The target is the bacterial sulfur carrier protein ThiS.

Target sequence: MRVKINGKQEEVQETTLLDLLKAKKIEPRMVTVELNAKMVDRSSLDQTRIQEGDEIEFLFFMGGGSGTELF

Starting minibinder: MTLEDKIHLARLLGVAERAYGFFVAGPEPQQFKNVRDIAGKILKRFPDVSGDRAILEAFEEVMRSVGSSPRVQIARSEDFLRLLRDFVRRVMAQ

The predicted pose of the binder on its target:
Amino acid sequence: MRVKINGKQEEVQETTLLDLLKAKKIEPRMVTVELNAKMVDRSSLDQTRIQEGDEIEFLFFMGGGSGTELF
Amino acid sequence: MTLEDKIHLARLLGVAERAYGFFVAGPEPQQFKNVRDIAGKILKRFPDVSGDRAILEAFEEVMRSVGSSPRVQIARSEDFLRLLRDFVRRVMAQ
């Protein structure tokens, strides 16, 4: 499915935000995730599904850059 | 600002404070970028914040400090976050 991640269009196979983070090798404890401009609690990442055309933003407060800029 | 906007702003302030804390503890270029990215999102998302002249000027000083020493970058970030905390306190009191 096609989604926008940090302003860049990407084709992704993952269906939840947690699986997307795992595929990108992003530690959930290092980021805040927004889905369609709404903050997603870290405890909800495994239950939050991704849909075609979704806009996802990773807001790094620790780390960043490493393994997270895959476009 | 709606109540939802105030709560969202307060949560993003918390994320910015956390990023600032990590920057102070280890002032790496990427950690300063994390601070700048969250600050920029706040200003872009909330027109009432970017419409505050003092906050906007403090944000611009943060962005201008990219080539400066970590000490300057920390000082500008602290000034910005102080003004933003005061803004949040004011809007939450309404």
């Amino acid at each position: 499915m096609r989604v926008k991640i940090n302003g860049k269009q990407e084709e992704v196979q993952e269906t939840t935000l947690l699986d997307l983070l795992k595929a990108k090798k992003i530690e959930p404890r290092m980021v805040t995730v927004e889905l369609n401009a709404k903050m997603v609690d870290r405890s909800s990442l495994d239950q939050t599904r991704i849909q075609e055309g979704d806009e996802i933003e990773f807001l790094f407060f620790m780390g960043g850059g490493s393994g997270t800029e895959l476009f | 600002m709606t109540l939802e906007d105030k709560i969202h702003l307060a949560r993003l302030l918390g994320v910015a404070e956390r990023a600032y804390g990590f920057f102070v503890a280890g002032p790496e270029p990427q950690q300063f970028k994390n601070v700048r990215d969250i600050a920029g999102k706040i200003l872009k998302r909330f027109p009432d914040v970017s419409g505050d002249r003092a906050i906007l000027e403090a944000f611009e000083e943060v962005m201008r400090s990219v080539g400066s020493s970590p000490r300057v970058q920390i000082a500008r970030s602290e000034d910005f976050l102080r003004l933003l905390r005061d803004f949040v306190r004011r809007v939450m009191a309404q």

All structures and binding outcomes here are computed predictions, not measurements.

Q: Does the R18E, F22H, R45I mutant improve predicted binding over the starting design?

A: No, a large predicted regression. In the binder's first helix, Arg18 rests on the target's Phe61, near the like-charged Arg42, and Phe22 covers Phe61 and Met62. Arg45, in the second helix, has no steady partner. Glutamate should relieve the charge repulsion, yet the mutant cannot be placed reliably on ThiS, and the contacts do not say why. The starting design remains the current lead.

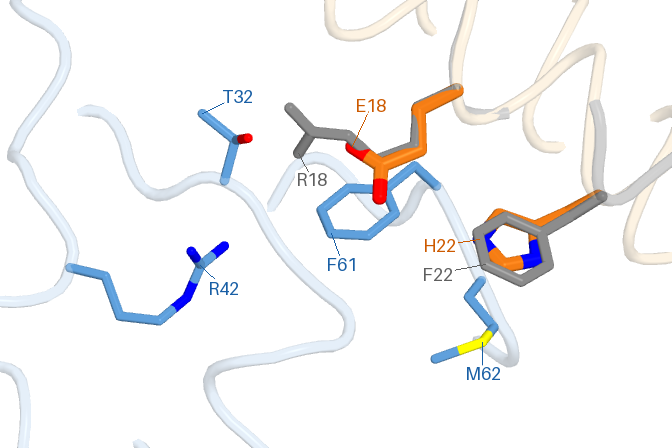
F22H and R18E overlaid on the starting pose near target Arg42, Phe61 and Met62, with old side chains gray, new ones orange and target residues blue. These views use one predicted model apiece and draw its polar contacts as dashes; the discussion ignores those that don't recur across predictions.

Q: Is any binding benefit predicted from R11Q, L12F and A19Q?

A: None; the set is a heavy predicted liability. The binder's Arg11 and Leu12 lie against target Met39, and Ala19 against Phe61, all from the first helix. No trustworthy complex emerges for the mutant. Larger side chains at 12 and 19 may crowd these contacts, though no swap is tested alone.

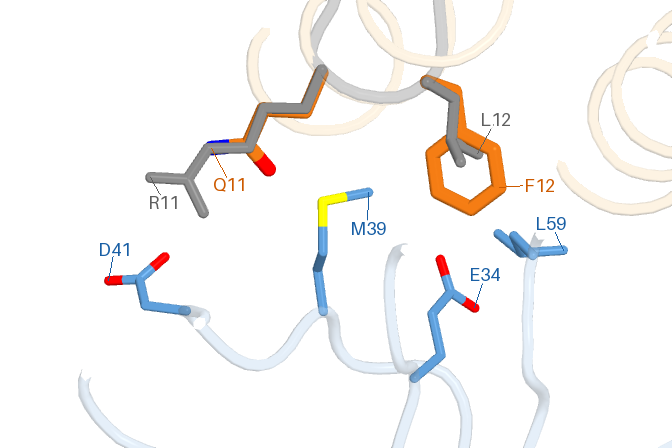
L12F and R11Q overlaid on the lead's pose near target Glu34, Met39 and Asp41.

Q: Which label fits L12V, Q31H and N34I: beneficial, detrimental or neutral?

A: Strongly detrimental, by prediction. In the second helix, the binder's Gln31 hydrogen-bonds to the backbone of target Phe61, while Asn34 sits against Phe60 and bonds to the backbone of Gly63. Isoleucine's side chain cannot make that bond, and valine at 12 has less reach toward Met39. Either loss could explain why the mutant finds no dependable position.

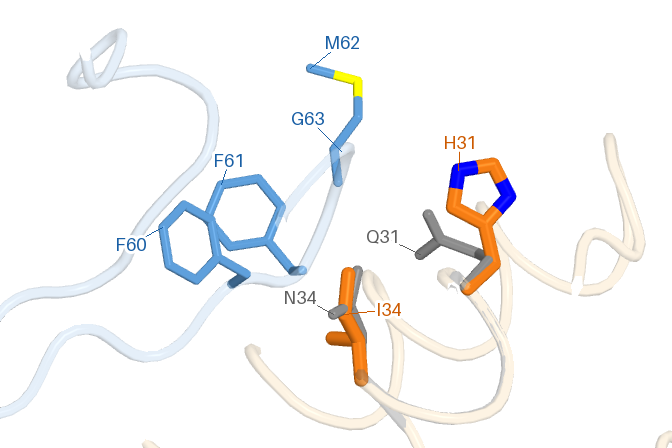
N34I and Q31H overlaid on the lead's pose beside target Phe60 through Gly63.

Q: What is the predicted binding consequence of H8R, Q30S and K41Y?

A: Decline, and a steep one. The binder's His8 hydrogen-bonds to target Glu34, and Gln30 leans on Gly64 and Gly65. Binder Lys41 forms salt bridges with Glu34 and Glu57 and lies along Leu59. The mutant's placement is uncertain, perhaps because both partners of Glu34 change at once, with a bulky, uncharged tyrosine replacing the lysine.

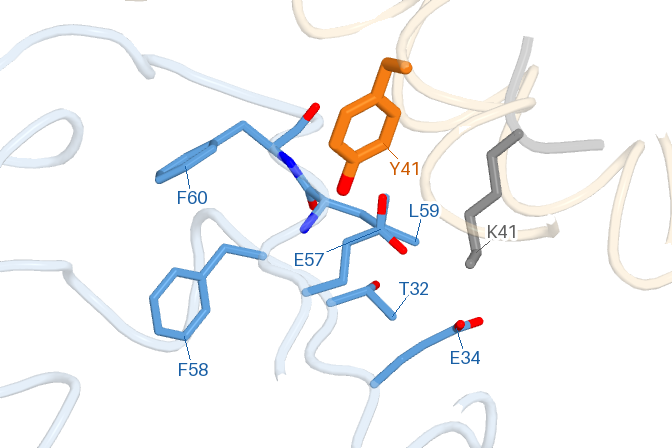
K41Y overlaid on the lead's pose near target Glu34, Glu57 and Leu59.

Q: Compared with the current lead, does the F22L, N34L, K41N mutant have improved predicted binding?

A: No, predicted binding falls sharply, and no convincing arrangement is found. Leucine at 22 offers less surface to the target's Phe61 and Met62, and at 34 it lacks the amide that bonds to Gly63. Asparagine at 41 is short and neutral, so it may fail to span the target's glutamates and Leu59.

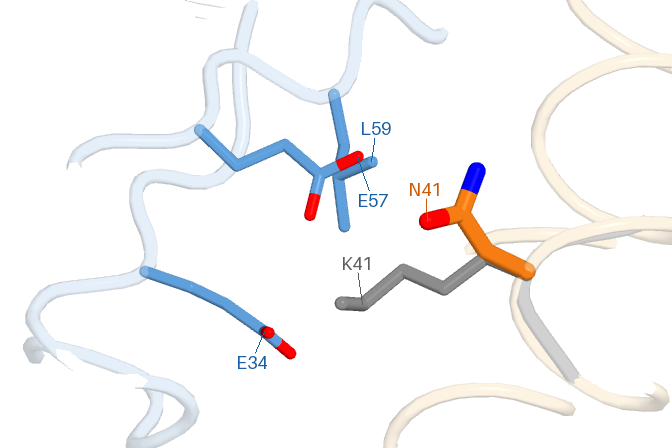
K41N overlaid on the lead's pose near target Glu34, Glu57 and Leu59.

Q: If the current lead acquires R18H, Q31F and N34G, which way should binding move?

A: Far downward, most likely. Histidine at 18 should lessen repulsion from target Arg42. However, neither phenylalanine at 31 nor glycine at 34 has a side chain able to bond to the backbone of the target's Phe61 and Gly63, and glycine also tends to loosen a helix. These costs may account for the unreliable docking.

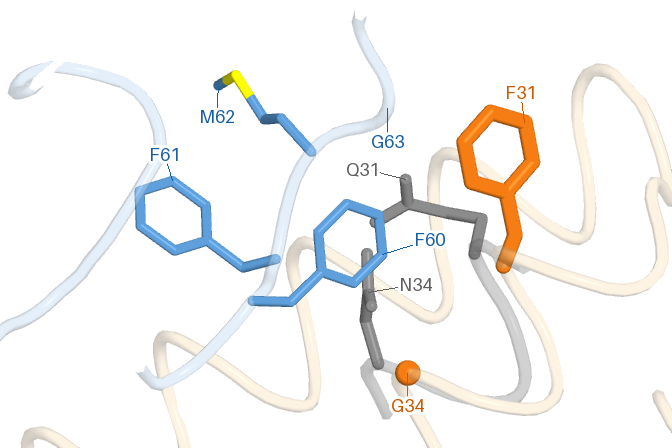
N34G and Q31F beside target Phe60, Phe61, Met62 and Gly63.

Q: Does the R11H, F22M, Q31I mutant represent a predicted improvement?

A: No, a major predicted regression, with no well-defined complex. Histidine has less reach than Arg11 for covering target Met39, methionine replaces the ring that lies on Phe61 and Met62, and isoleucine removes the hydrogen-bonding amide of Gln31. Their separate effects are unknown.

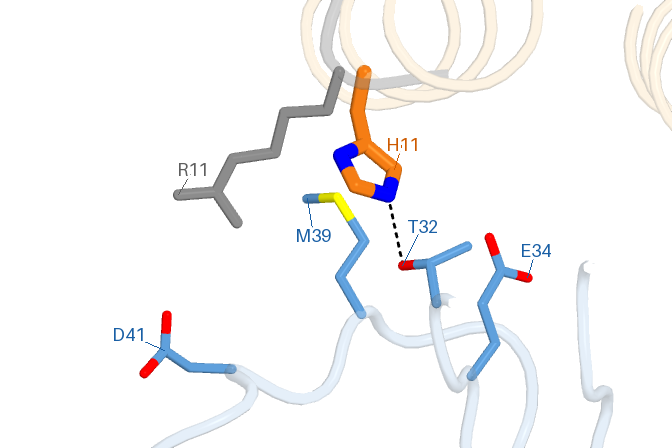
R11H near target Thr32, Glu34, Met39 and Asp41.

Q: Would binding be expected to benefit from N34L, I38T and K41E?

A: No, they are a serious predicted liability, and the binder has no settled position. All three sit in its second helix. Glutamate at 41 would face the target's Glu34 and Glu57, plausibly turning attraction into repulsion. Threonine offers Phe61 less hydrophobic surface than Ile38 does, and leucine again removes the amide that reaches Gly63.

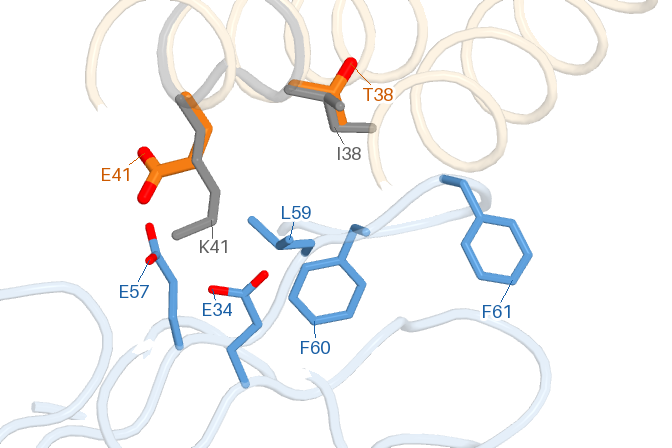
K41E and I38T overlaid on the lead's pose near target Glu34, Glu57, Leu59 and Phe61.

Q: Are R18E, F22H and K41H together beneficial, detrimental or neutral?

A: Beneficial, by prediction, and this mutant becomes the current lead. The binder's Glu18 still rests on target Phe61, without placing a positive charge near Arg42. His22 keeps the contact with Met62 but not with Phe61. His41 gives up lysine's salt bridges, instead hydrogen-bonding to Glu34 and fitting against Glu34, Glu57 and Leu59. A polar ring seems to suit this partly acidic, partly hydrophobic patch.

R18E and F22H also appear in the first mutant, so their value may depend on their neighbors. The two mutants differ at both 41 and 45, which prevents crediting K41H alone.

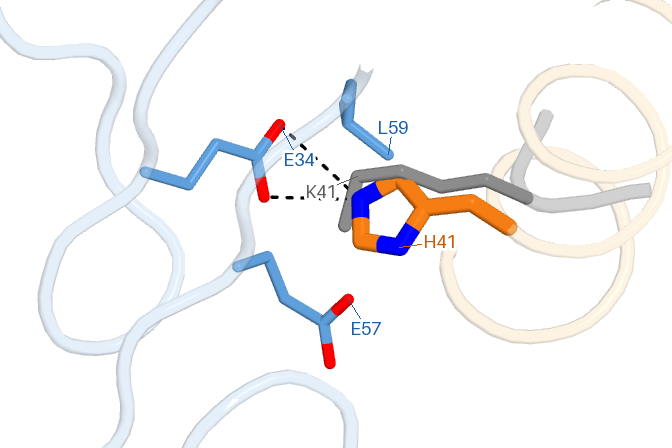
K41H with target Glu34, Glu57 and Leu59.

Q: What verdict describes the predicted effect of A19V, H22M and N34I on the current lead?

A: Decline, by a wide margin. The mutant cannot be docked with any certainty. Branched valine may crowd target Phe61 where Ala19 fits, and methionine replaces the ring against Met62. Isoleucine at 34 once more forfeits the bond to Gly63, a loss shared by every swap tried there.

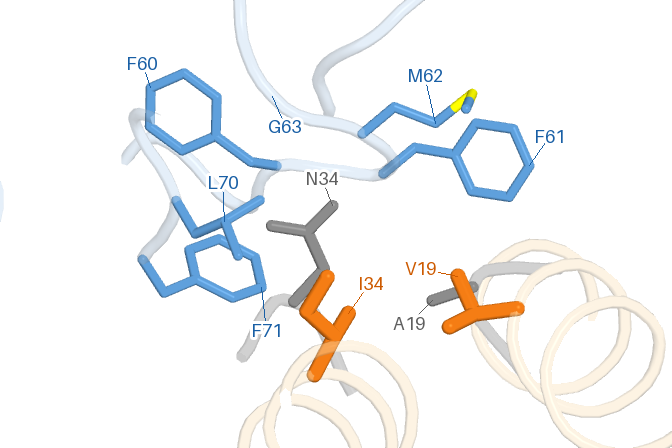
N34I and A19V with target Phe60 through Gly63, Leu70 and Phe71.

Q: Does the L12I, Q31E, R45D mutant bind better than the current lead in the prediction?

A: No, predicted binding is much poorer, and its geometry is unresolved. In the lead, Leu12 contacts target Met39, while Gln31 only grazes Phe61 through Gly63 and Arg45 only brushes Ala37. Such light contacts explain little. Added negative charge may be unwelcome near the target's glutamates, or isoleucine may fit Met39 less well.

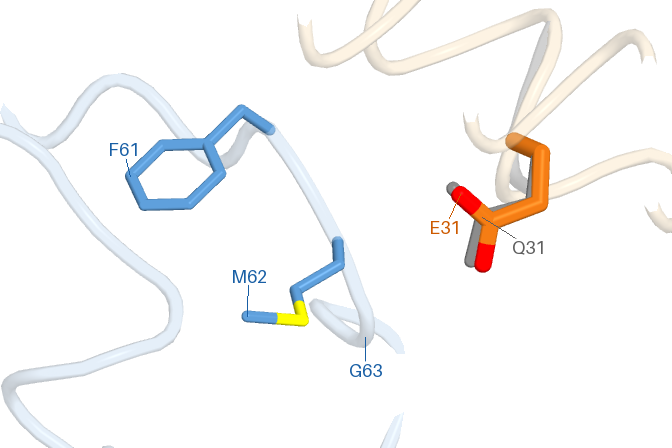
Q31E overlaid on the lead's pose beside target Phe61, Met62 and Gly63.

Q: Suppose the current lead takes on V15A, A19E and R45Y. Where does binding go?

A: A long way down, most likely, with no credible complex. The binder's Val15 sits on target Thr32 and Phe61, and Ala19 meets Phe61 one helical turn later. Alanine at 15 probably leaves a gap, while glutamate at 19 would press a charge against an aromatic ring. What tyrosine does at the peripheral position 45 is unclear.

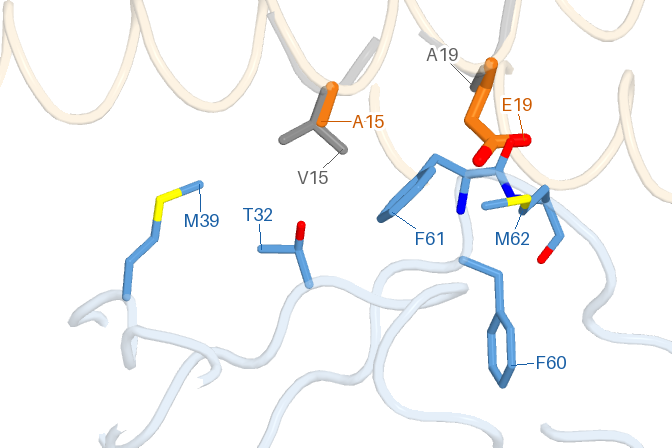
V15A and A19E overlaid on the lead's pose near target Thr32, Met39 and Phe61.

Q: Is the R11H, L12A, E18K mutant a predicted improvement in binding?

A: No, a severe predicted regression that leaves the binder's placement in doubt. Shortening both Arg11 and Leu12 probably uncovers the target's hydrophobic Met39. Lysine at 18 also restores positive charge where the original arginine sat close to target Arg42.

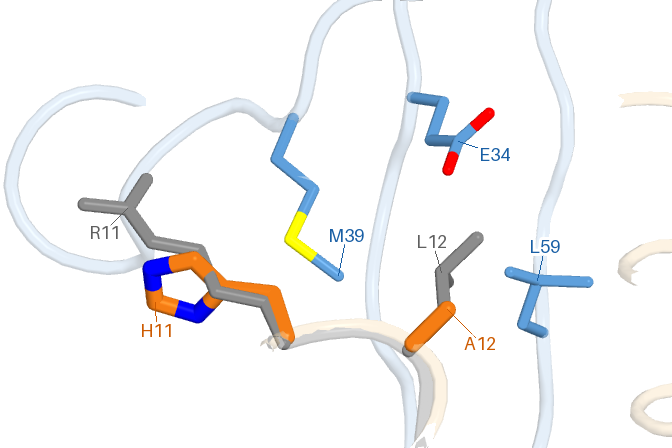
R11H and L12A overlaid on the lead's pose near target Glu34, Met39 and Leu59.

Q: Is there any predicted gain from V15A, H22L and I38G?

A: None; the predicted cost is large, and no reliable fit is found. Val15 and Ile38 meet target Phe61 from different binder helices, so trimming both probably strips away much of the surface holding that ring. Leucine also replaces the histidine against Met62.

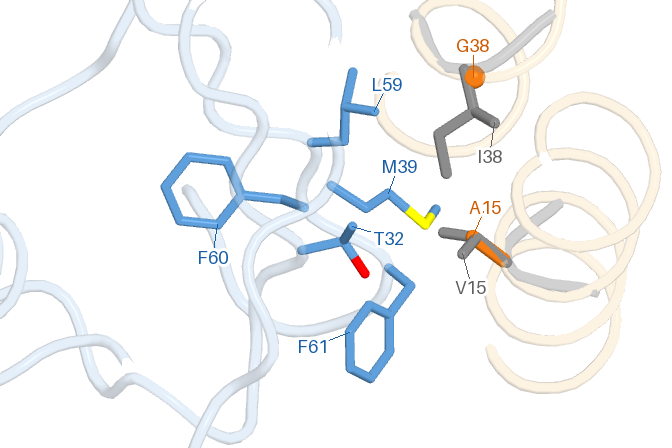
V15A and I38G overlaid on the lead's pose near target Thr32, Leu59 and Phe61.

Q: How would you label H8V, Q30H and Q31T: beneficial, detrimental or neutral?

A: Markedly detrimental, by prediction. The binder's His8 hydrogen-bonds to target Glu34 and lies on Met39, whereas Val8 only skims them. His30 trades glutamine's contact with Gly64 for glancing ones with Gly63 and Gly65, and Thr31 has no lasting partner. Binder Arg45 gains a salt bridge to Glu34 and a hydrogen bond to the backbone of Ala37, but these apparently cannot offset the losses.

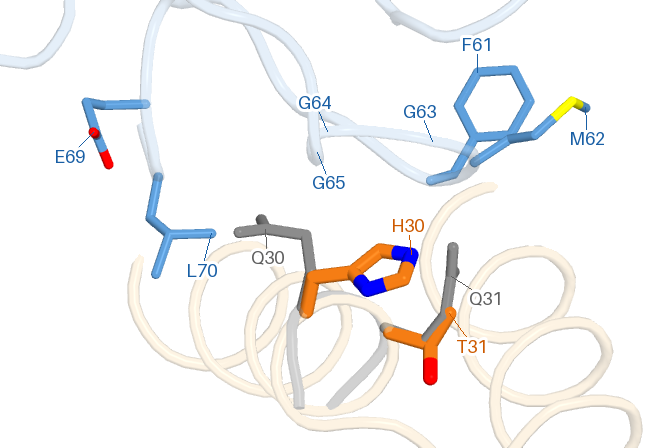
Q30H and Q31T beside target Phe61 through Gly65.

Q: What do V15L, H22Y and I38N do to predicted binding?

A: Decline, a large one, although the contacts look reasonable. Leu15 keeps valine's partners, target Thr32 and Phe61, and Tyr22 reaches Phe61 as well as Met62. Asn38 exchanges isoleucine's contact with Phe61 for a hydrogen bond to the backbone of Phe60. That bond may be poor compensation for lost hydrophobic packing, though the larger side chains at 15 and 22 could also be responsible.

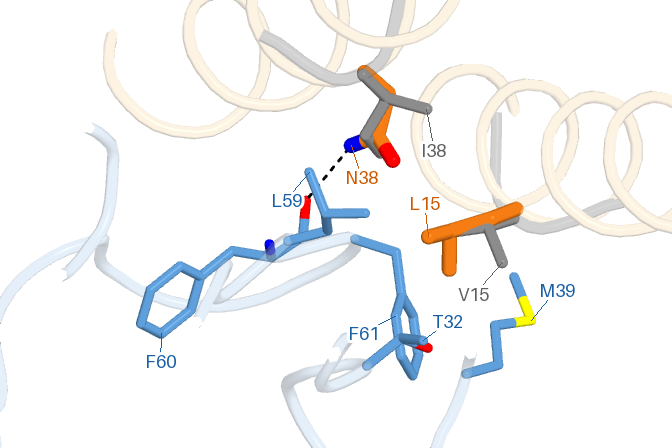
V15L and I38N with target Thr32, Leu59, Phe60 and Phe61.

Q: Set against the current lead, does the D37N, R45I, F80W mutant show improved predicted binding?

A: Yes, predicted binding improves, and it becomes the current lead. The binder's Ile45 settles against target Ala37, which arginine only brushed. Asn37 lightly meets Leu59, where aspartate had no steady contact. Position 80, in the fifth helix, has no steady target contact before or after. Elsewhere, binder Leu12 gains contact with Glu34, and Lys44 forms a salt bridge with Glu57.

Removing aspartate's charge may ease the approach to the target's glutamates, but no swap is isolated. R45I is also in the first mutant, so it does not guarantee a gain.

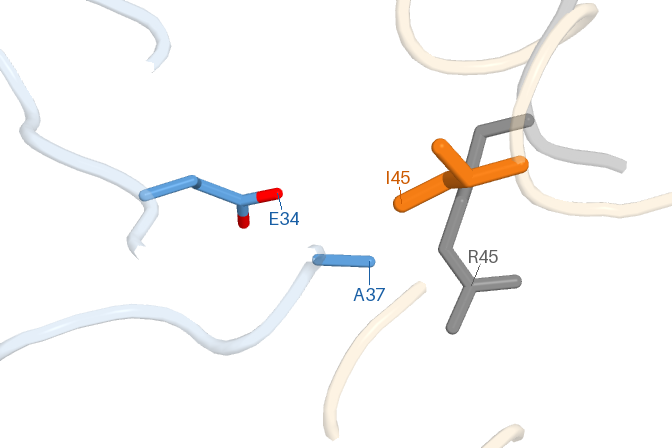
R45I with target Glu34 and Ala37.

This last mutant is the best overall, carrying R18E, F22H, D37N, K41H, R45I and F80W. Its modelled interface is confident, and its predicted binding is far better than that of the starting design.

Final sequence: MTLEDKIHLARLLGVAEEAYGHFVAGPEPQQFKNVRNIAGHILKIFPDVSGDRAILEAFEEVMRSVGSSPRVQIARSEDWLRLLRDFVRRVMAQ

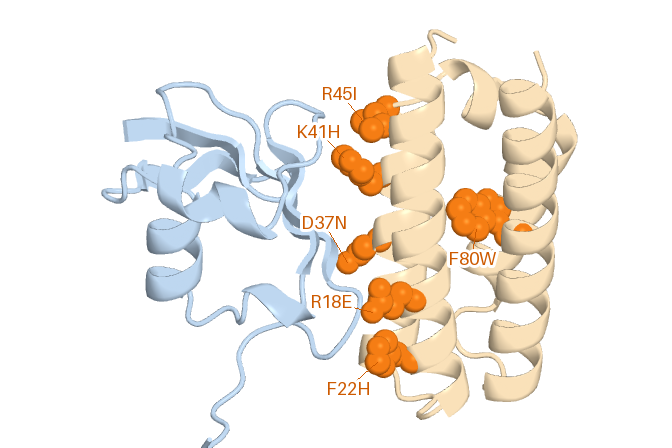
The final complex, with the target pale blue, the binder pale orange and side chains that differ from the start as orange spheres.

Since all swaps come in groups, the preferences at single positions are inferences. The predictions favor a close hydrophobic fit around the target's Phe61, supplied by binder Val15, Ala19 and Ile38, with Glu18 alongside. They favor Arg11 and Leu12 over Met39, His22 against Met62, and Ile45 against Ala37.

For polar contacts, they favor His8 and His41 hydrogen-bonding to target Glu34, with His41 also covering Leu59. They retain Asn34, whose amide reaches the backbone of Gly63, and Gln30 against Gly64. Salt bridges complete the final interface: binder Glu4 with target Lys38, binder Arg11 with target Asp41, and binder Lys44 with target Glu57.

The predictions argue against shrinking the binder's side chains at 12, 15 and 38, enlarging Ala19, or replacing His8, Gln31 or Asn34. They also suggest avoiding positive charge near the target's Arg42 and negative charge facing its Glu34 and Glu57.